Engineer: A phenylalanine on one of the target's strands lies against the binder's second helix, while the other two helices meet the target's helical tail. The target is a transthyretin-like family protein from Chromadorea, possibly a single domain, and the minibinder has 67 residues.

Target: MLKNFLLLATLIGVCSALDQSYAVKGKLLCGAKPAANVRVKLWEEDSGPDPDDLLAQGYTDSNGDFKLEGGTAELTPIDPIFKVYHDCDDGIKPGSRKVKFGLPKSYITNGKKALKTFDIGVLNLETIFPAEEREMIVSRRRRELDQLIDEAFEGLF

Starting binder: WSYKERQIEKLRIIAKILKKKVPEEDKKQIDFLEYNLDYTEENPDEDDEITLVIIARILLDLIKKNQ

The predicted pose of the binder on its target:
């Protein structure tokens, strides 16, 4: 009886050690304007056979601010991912685009409640489009990326 | 290298140079951007070019902020 109680207490302690939690916050912009009411999600991605877990979700407020916190029980360190579903600069095709960012594992808390919050800072979701051109979304993204990179190099030197 | 891999490398160069020129608060955001350049390369996704545009925009905004 006493031996079984000690074994159960040990097993309960080990299961509690499997809890991992994460908290993330930030501000989303669409150009000069807040990206308000934008759907945001905090996920855990698994490389093994287990399905990915949704840890938290919500929407940005009227200022574009958000904060998400969630957790799960996993044997290996979780792979925290931030996802944004937005249409900030998509005048060509209706529907939201998904953008995902990996989050630093150093902000994972061992336990059910996150003791640290990773602050992404300000993410501007606007992309720059050349005026008047009608192109495939891929070609537009590549031209915009090229232009931003060229401008960044110019600004550094 | 593919187009995406070439752009990732260019963005790494920009981030590395810029990190030496900015205050500590901006270094943390550049660290996050560098992390996501690596993450994007290691975890290919169909929307990666959008992610790279966003990273490039943030880097450019930081450059302009610190001119």
């Amino acid at each position: 009886m006493l031996k079984n109680f000690l074994l159960l207490a040990t097993l309960i302690g080990v299961c509690s050690a499997l809890d991992q939690s994460y908290a993330v916050k930030g501000k989303l912009l669409c150009g000069a304007k807040p990206a308000a009411n934008v759907r945001v999600k905090l996920w855990e991605e698994d490389s093994g056979p287990d399905p990915d877990d949704l840890l938290a979700q919500g929407y940005t407020d009227s200022n574009g601010d958000f904060k998400l916190e969630g957790g799960t029980a996993e044997l290996t360190p979780i792979d925290p991912i931030f996802k944004v579903y937005h249409d900030c600069d998509d005048g060509i095709k209706p529907g939201s685009r998904k953008v995902k960012f990996g989050l630093p594992k150093s902000y994972i808390t061992n336990g059910k409640k996150a003791l640290k919050t990773f602050d992404i800072g300000v993410l501007n979701l606007e992309t720059i489009f050349p005026a008047e051109e009608r192109e495939m979304i891929v070609s537009r993204r590549r031209r915009e990326l090229d232009q931003l990179i060229d401008e960044a190099f110019e600004g550094l030197f | 290298w593919s187009y995406k891999e070439r752009q990732i490398e260019k963005l790494r160069i920009i981030a590395k140079i810029l990190k030496k020129k900015v205050p500590e608060e901006d270094k943390k955001q550049i660290d996050f951007l560098e992390y996501n350049l690596d993450y994007t390369e290691e975890n290919p996704d169909e929307d990666d070019e959008i992610t790279l545009v966003i990273i490039a925009r943030i880097l450019l905004d930081l450059i302009k902020k610190n001119q």

Analyst: That phenylalanine is F101. All structures and binding effects here are computed, not measured. Each round makes substitutions in the baseline, the best binder so far.

Engineer: T51, in helix 3, only grazes target V99, K100 and F101. Does T51K improve or spoil binding?

Analyst: Neither, by prediction. Lysine packs against V99 and F101 and hydrogen-bonds to the K100 backbone, but these additions bring no evident benefit, so T51 stays.

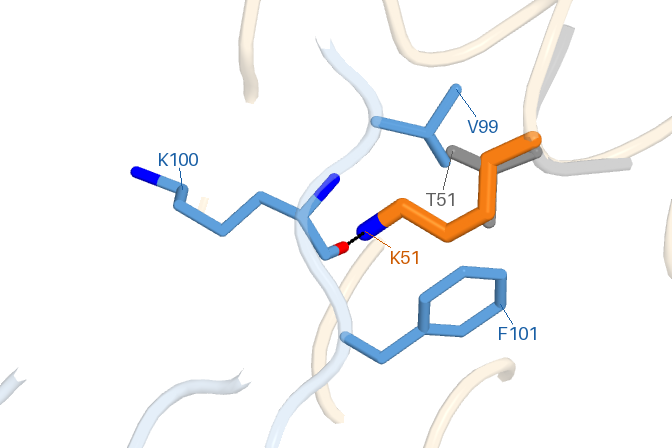
T51K near target V99, K100 and F101, with the old side chain gray, the new one orange and target residues blue. Throughout, dashed lines are the polar contacts of just the one model drawn; the text counts only contacts that most of the models share.

Engineer: L52, in helix 3, rests on target L145. Does L52I reduce binding?

Analyst: No, predicted binding holds. Isoleucine keeps that contact, probably because it is similarly sized and nonpolar. The baseline stands.

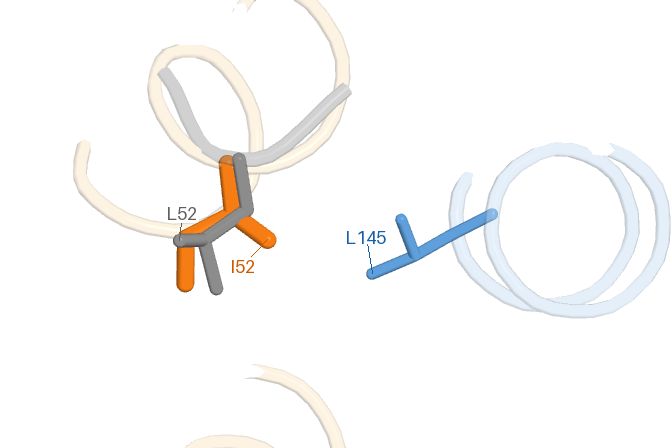
L52I beside target L145.

Engineer: N36, in helix 2, touches target F101 and hydrogen-bonds to the G102 backbone. Is N36I a downgrade?

Analyst: Yes, a predicted downgrade, with no reliable placement on the target. Isoleucine's side chain cannot hydrogen-bond, which may leave that backbone without a partner.

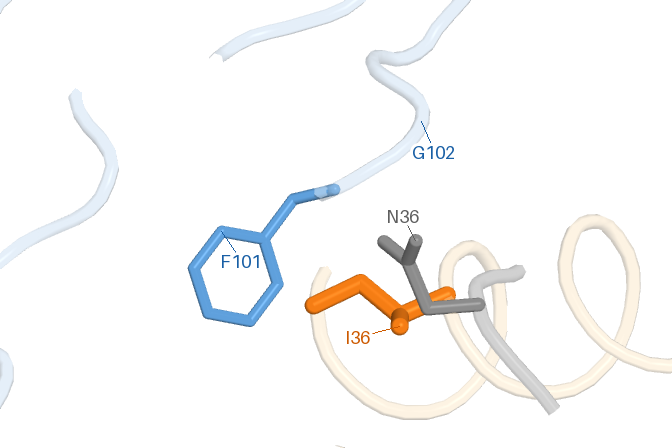
N36I near target F101 and G102.

Engineer: Y39, in helix 2, hydrogen-bonds to target E45 and contacts I81 and G102. I54, in helix 3, meets target V99. How do Y39D and I54S together rate for affinity?

Analyst: Negative, the prediction suggests, and the binding geometry is uncertain. Both remove nonpolar surface, and aspartate could repel E45, but their effects cannot be separated.

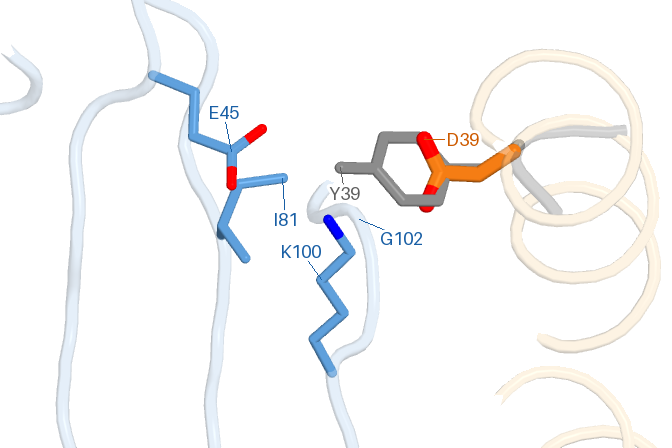
Y39D laid onto the earlier design's pose, with target E45, I81, K100 and G102.

Engineer: I63, in helix 3, lies against target A152, G155 and L156. Which way does binding move with I63R?

Analyst: It stays flat in the model. Arginine keeps G155 and L156 and hydrogen-bonds to the target's E151 backbone, perhaps offsetting the lost A152 contact. I63 stays.

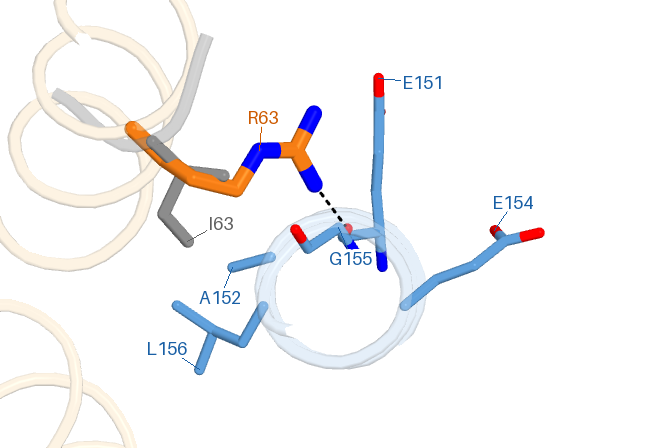
I63R near target E151, A152, G155 and L156.

Engineer: I58, in helix 3, touches target L123. Does I58T help or hurt?

Analyst: It is predicted to help, and joins the baseline. Threonine retains L123 and hydrogen-bonds to the target's N124 backbone, while binder I54 gains F101 and L123. A small branched residue with a hydroxyl seems to suit this stretch of strand.

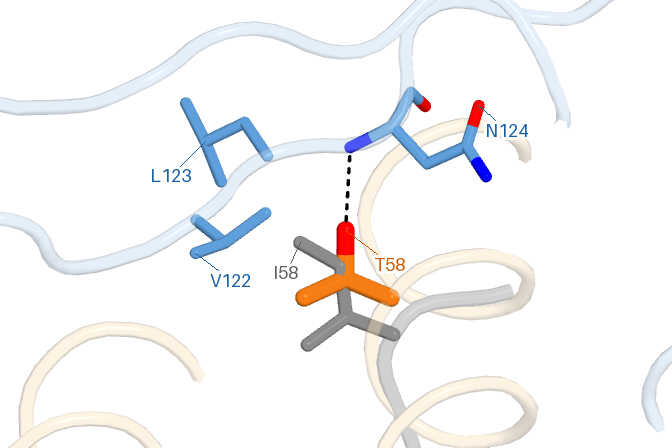
I58T beside target V122, L123 and N124.

Engineer: F32, in helix 2, nestles among target F101, L103, F118 and I120. Does F32L improve or spoil binding?

Analyst: It is expected to spoil it. Leucine no longer reaches L103, and binder Y39 loses target G102. The larger ring probably fills this hydrophobic patch better.

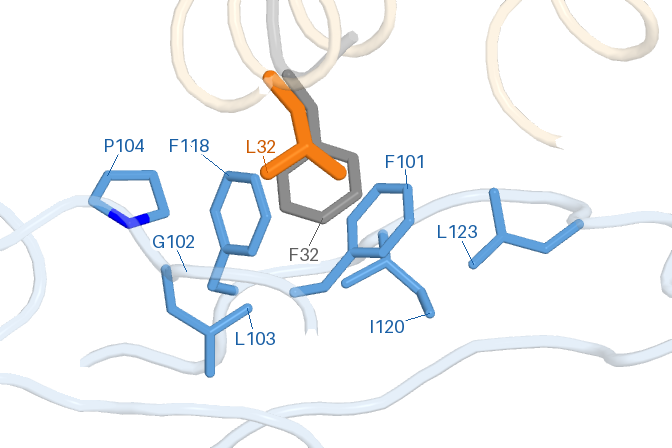
F32L among target F101, L103, F118 and I120.

Engineer: I14, in helix 1, contacts target I149, A152, F153 and L156, while loop residue D47 brushes target K98. Do I14Q and D47Y together reduce binding?

Analyst: No, computed binding holds. Glutamine loses A152 but hydrogen-bonds to the I149 backbone, and tyrosine leans on target K100. Gains and losses may cancel, and neither substitution is kept.

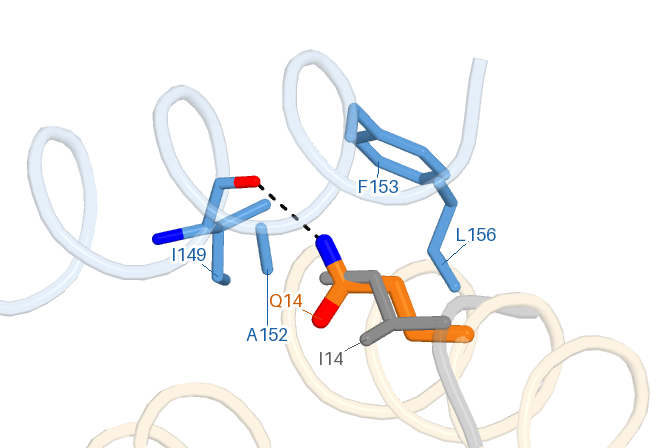
I14Q near target I149, A152, F153 and L156.

Engineer: Q7, in helix 1, lies on target L145 and I149. Is Q7A a downgrade?

Analyst: No, a lateral move in the prediction. Alanine hardly reaches either, suggesting this packing contributes little. The baseline is unchanged.

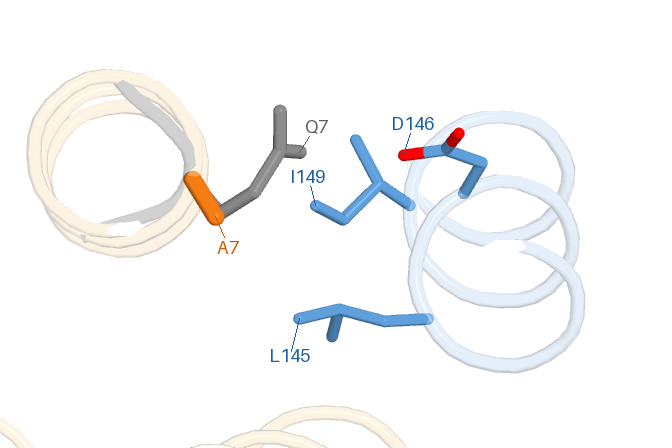
Q7A near target L145, D146 and I149.

Engineer: L11, in helix 1, meets target I149. Is L11M positive, negative or null for affinity?

Analyst: Null, as modelled. Methionine preserves the nonpolar contact, which may be enough here. L11 stays.

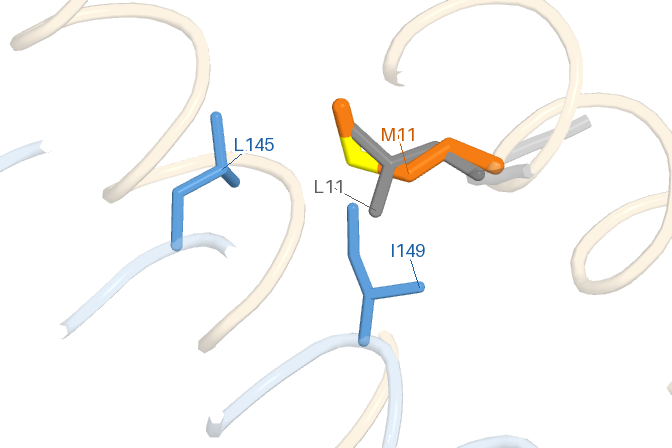
L11M near target L145 and I149.

Engineer: K10, in helix 1, touches target I149, and E49, in helix 3, forms a salt bridge with target R142. Where does binding go with K10M plus E49D?

Analyst: Nowhere, by computation. Methionine contacts both I149 and target F153, while the shorter aspartate loses the bridge. Either the effects offset or both are small, and the baseline stands.

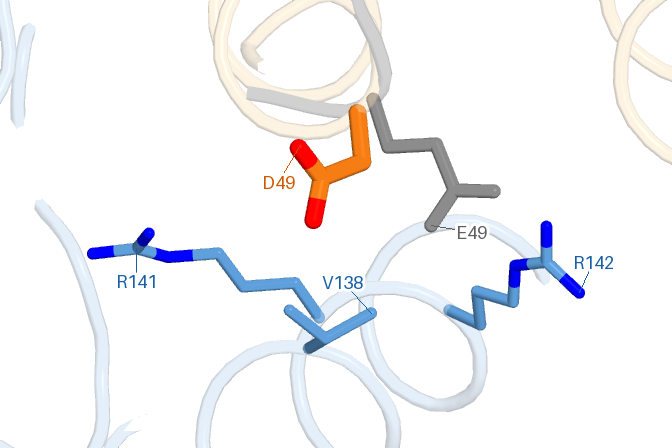
E49D near target V138, R141 and R142.

Engineer: Back at I14, which lies on target I149, A152, F153 and L156, does I14L help or hurt?

Analyst: Neither, in the model. Leucine keeps all but L156. With the glutamine result, this suggests some latitude in shape and polarity. I14 stays.

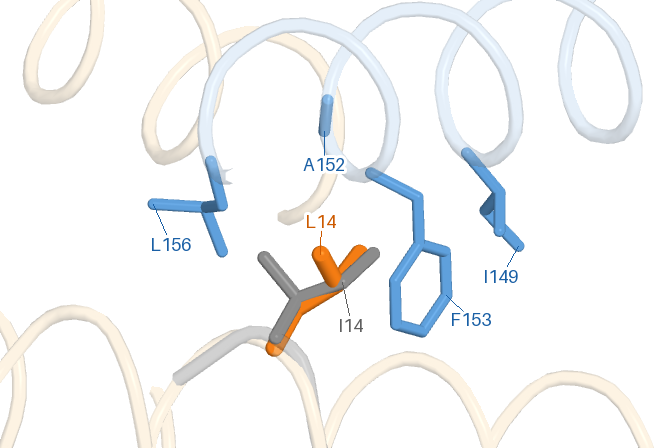
I14L among target I149, A152, F153 and L156.

Engineer: L33, in helix 2, makes only glancing contact with target L123. Does L33G improve or spoil binding?

Analyst: It is predicted to spoil it badly, leaving no dependable pose. So faint a contact cannot explain that. Glycine probably destabilizes the helix and removes packing within the binder.

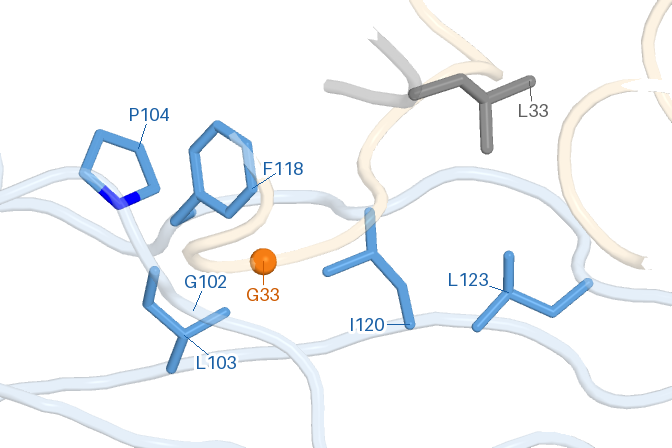
L33G laid onto the earlier design's pose, near target L103, F118, I120 and L123.

Engineer: E49 pairs with target R142. Does E49D alone reduce binding?

Analyst: No, expected binding holds. Aspartate loses the salt bridge again and rests against target R141, so the bridge looks dispensable. The baseline keeps E49.

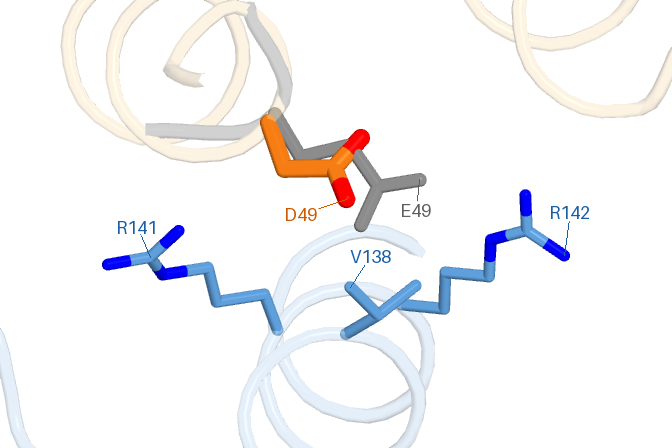
E49D on its own, near target V138, R141 and R142.

Engineer: I55, in helix 3, has no consistent contact with the target. Is I55T a downgrade?

Analyst: Yes, a computed downgrade. Threonine makes no lasting contact either, so the interface offers no explanation. A smaller, more polar residue may weaken the binder's core.

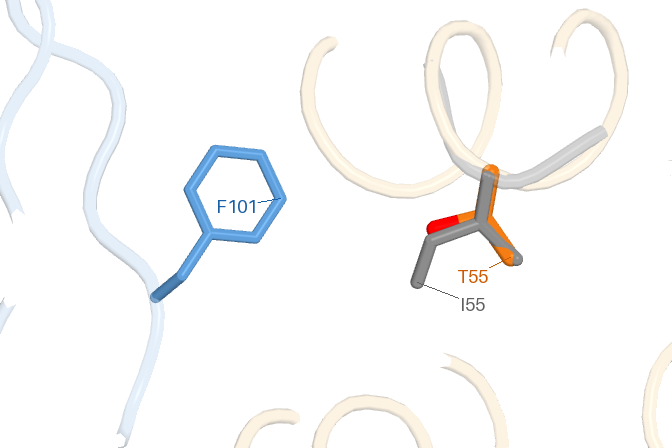
I55T with target F101.

Engineer: Q29, in helix 2, touches target G121 and hydrogen-bonds to the V122 backbone. How does Q29T rate for affinity?

Analyst: Strongly positive in the prediction, and it enters the baseline. Threonine keeps the V122 bond, binder K28 gains a salt bridge with target D119, and binder F32 trades target L103 for L123. The shorter side chain may let the helix settle closer.

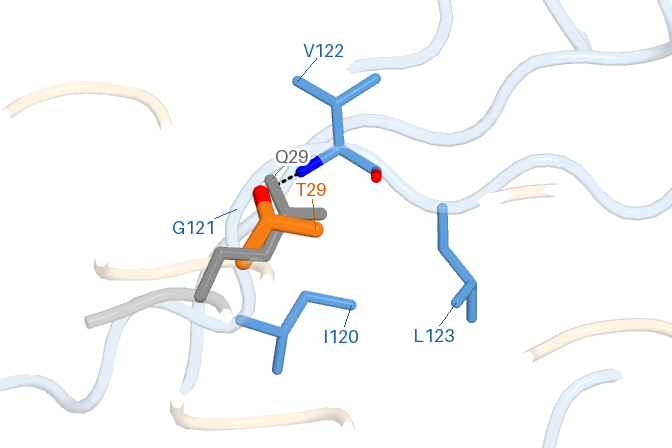
Q29T beside target I120, G121, V122 and L123.

Engineer: Y35, in helix 2, covers target G102, L103 and P104 and hydrogen-bonds to the L103 backbone. V53, in helix 3, contacts target E144 and L145. Which way does binding move with Y35F plus V53T?

Analyst: Upward, by prediction, and both are kept. Phenylalanine preserves the packing without the hydrogen bond, and threonine moves to target T127, possibly a better match for a polar residue. Neither can be credited alone.

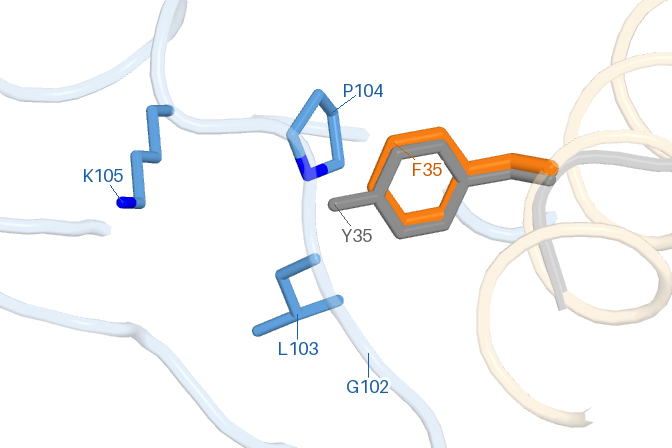
Y35F near target G102, L103, P104 and K105.

Engineer: Which design comes out best?

Analyst: The one carrying Q29T, Y35F, V53T and I58T. Its predicted binding is far better than the start's, and its interface is modelled with confidence.

Final binder: WSYKERQIEKLRIIAKILKKKVPEEDKKTIDFLEFNLDYTEENPDEDDEITLTIIARTLLDLIKKNQ

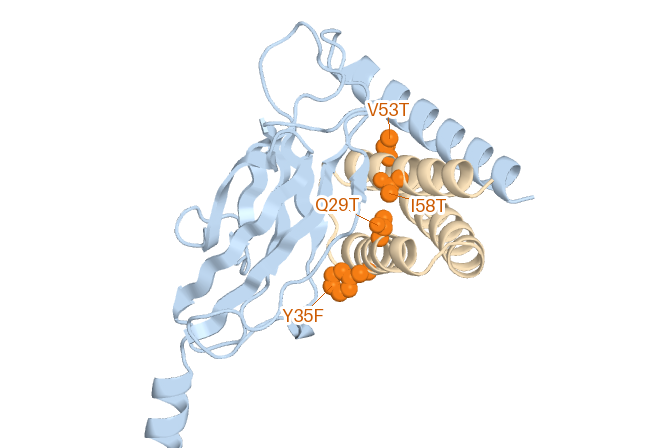
The final complex, with the target pale blue, the binder pale orange and side chains that differ from the start as orange spheres.

Engineer: What does this target want from a binder?

Analyst: The predictions favor nonpolar packing around target F101, flanked by hydrogen bonds to the target's backbone. On the binder, that means phenylalanine at 32, asparagine at 36 for target G102, and threonines at 29 and 58 for target V122 and N124. The best design also has an aromatic ring at 35 and threonine at 53, though these are assessed only together.

Along the target's helical tail, binder positions such as 11, 14, 52 and 63 cover L145, I149, F153 and L156. Medium nonpolar side chains serve there, and the substitutions tried change little, as does losing the salt bridge to target R142.

The predictions argue against shrinking binder F32, removing the amide at 36, or making Y39 and I54 both small and polar. They also favor keeping bulky nonpolar residues at 33 and 55, which hardly meet the target but probably hold the binder in shape.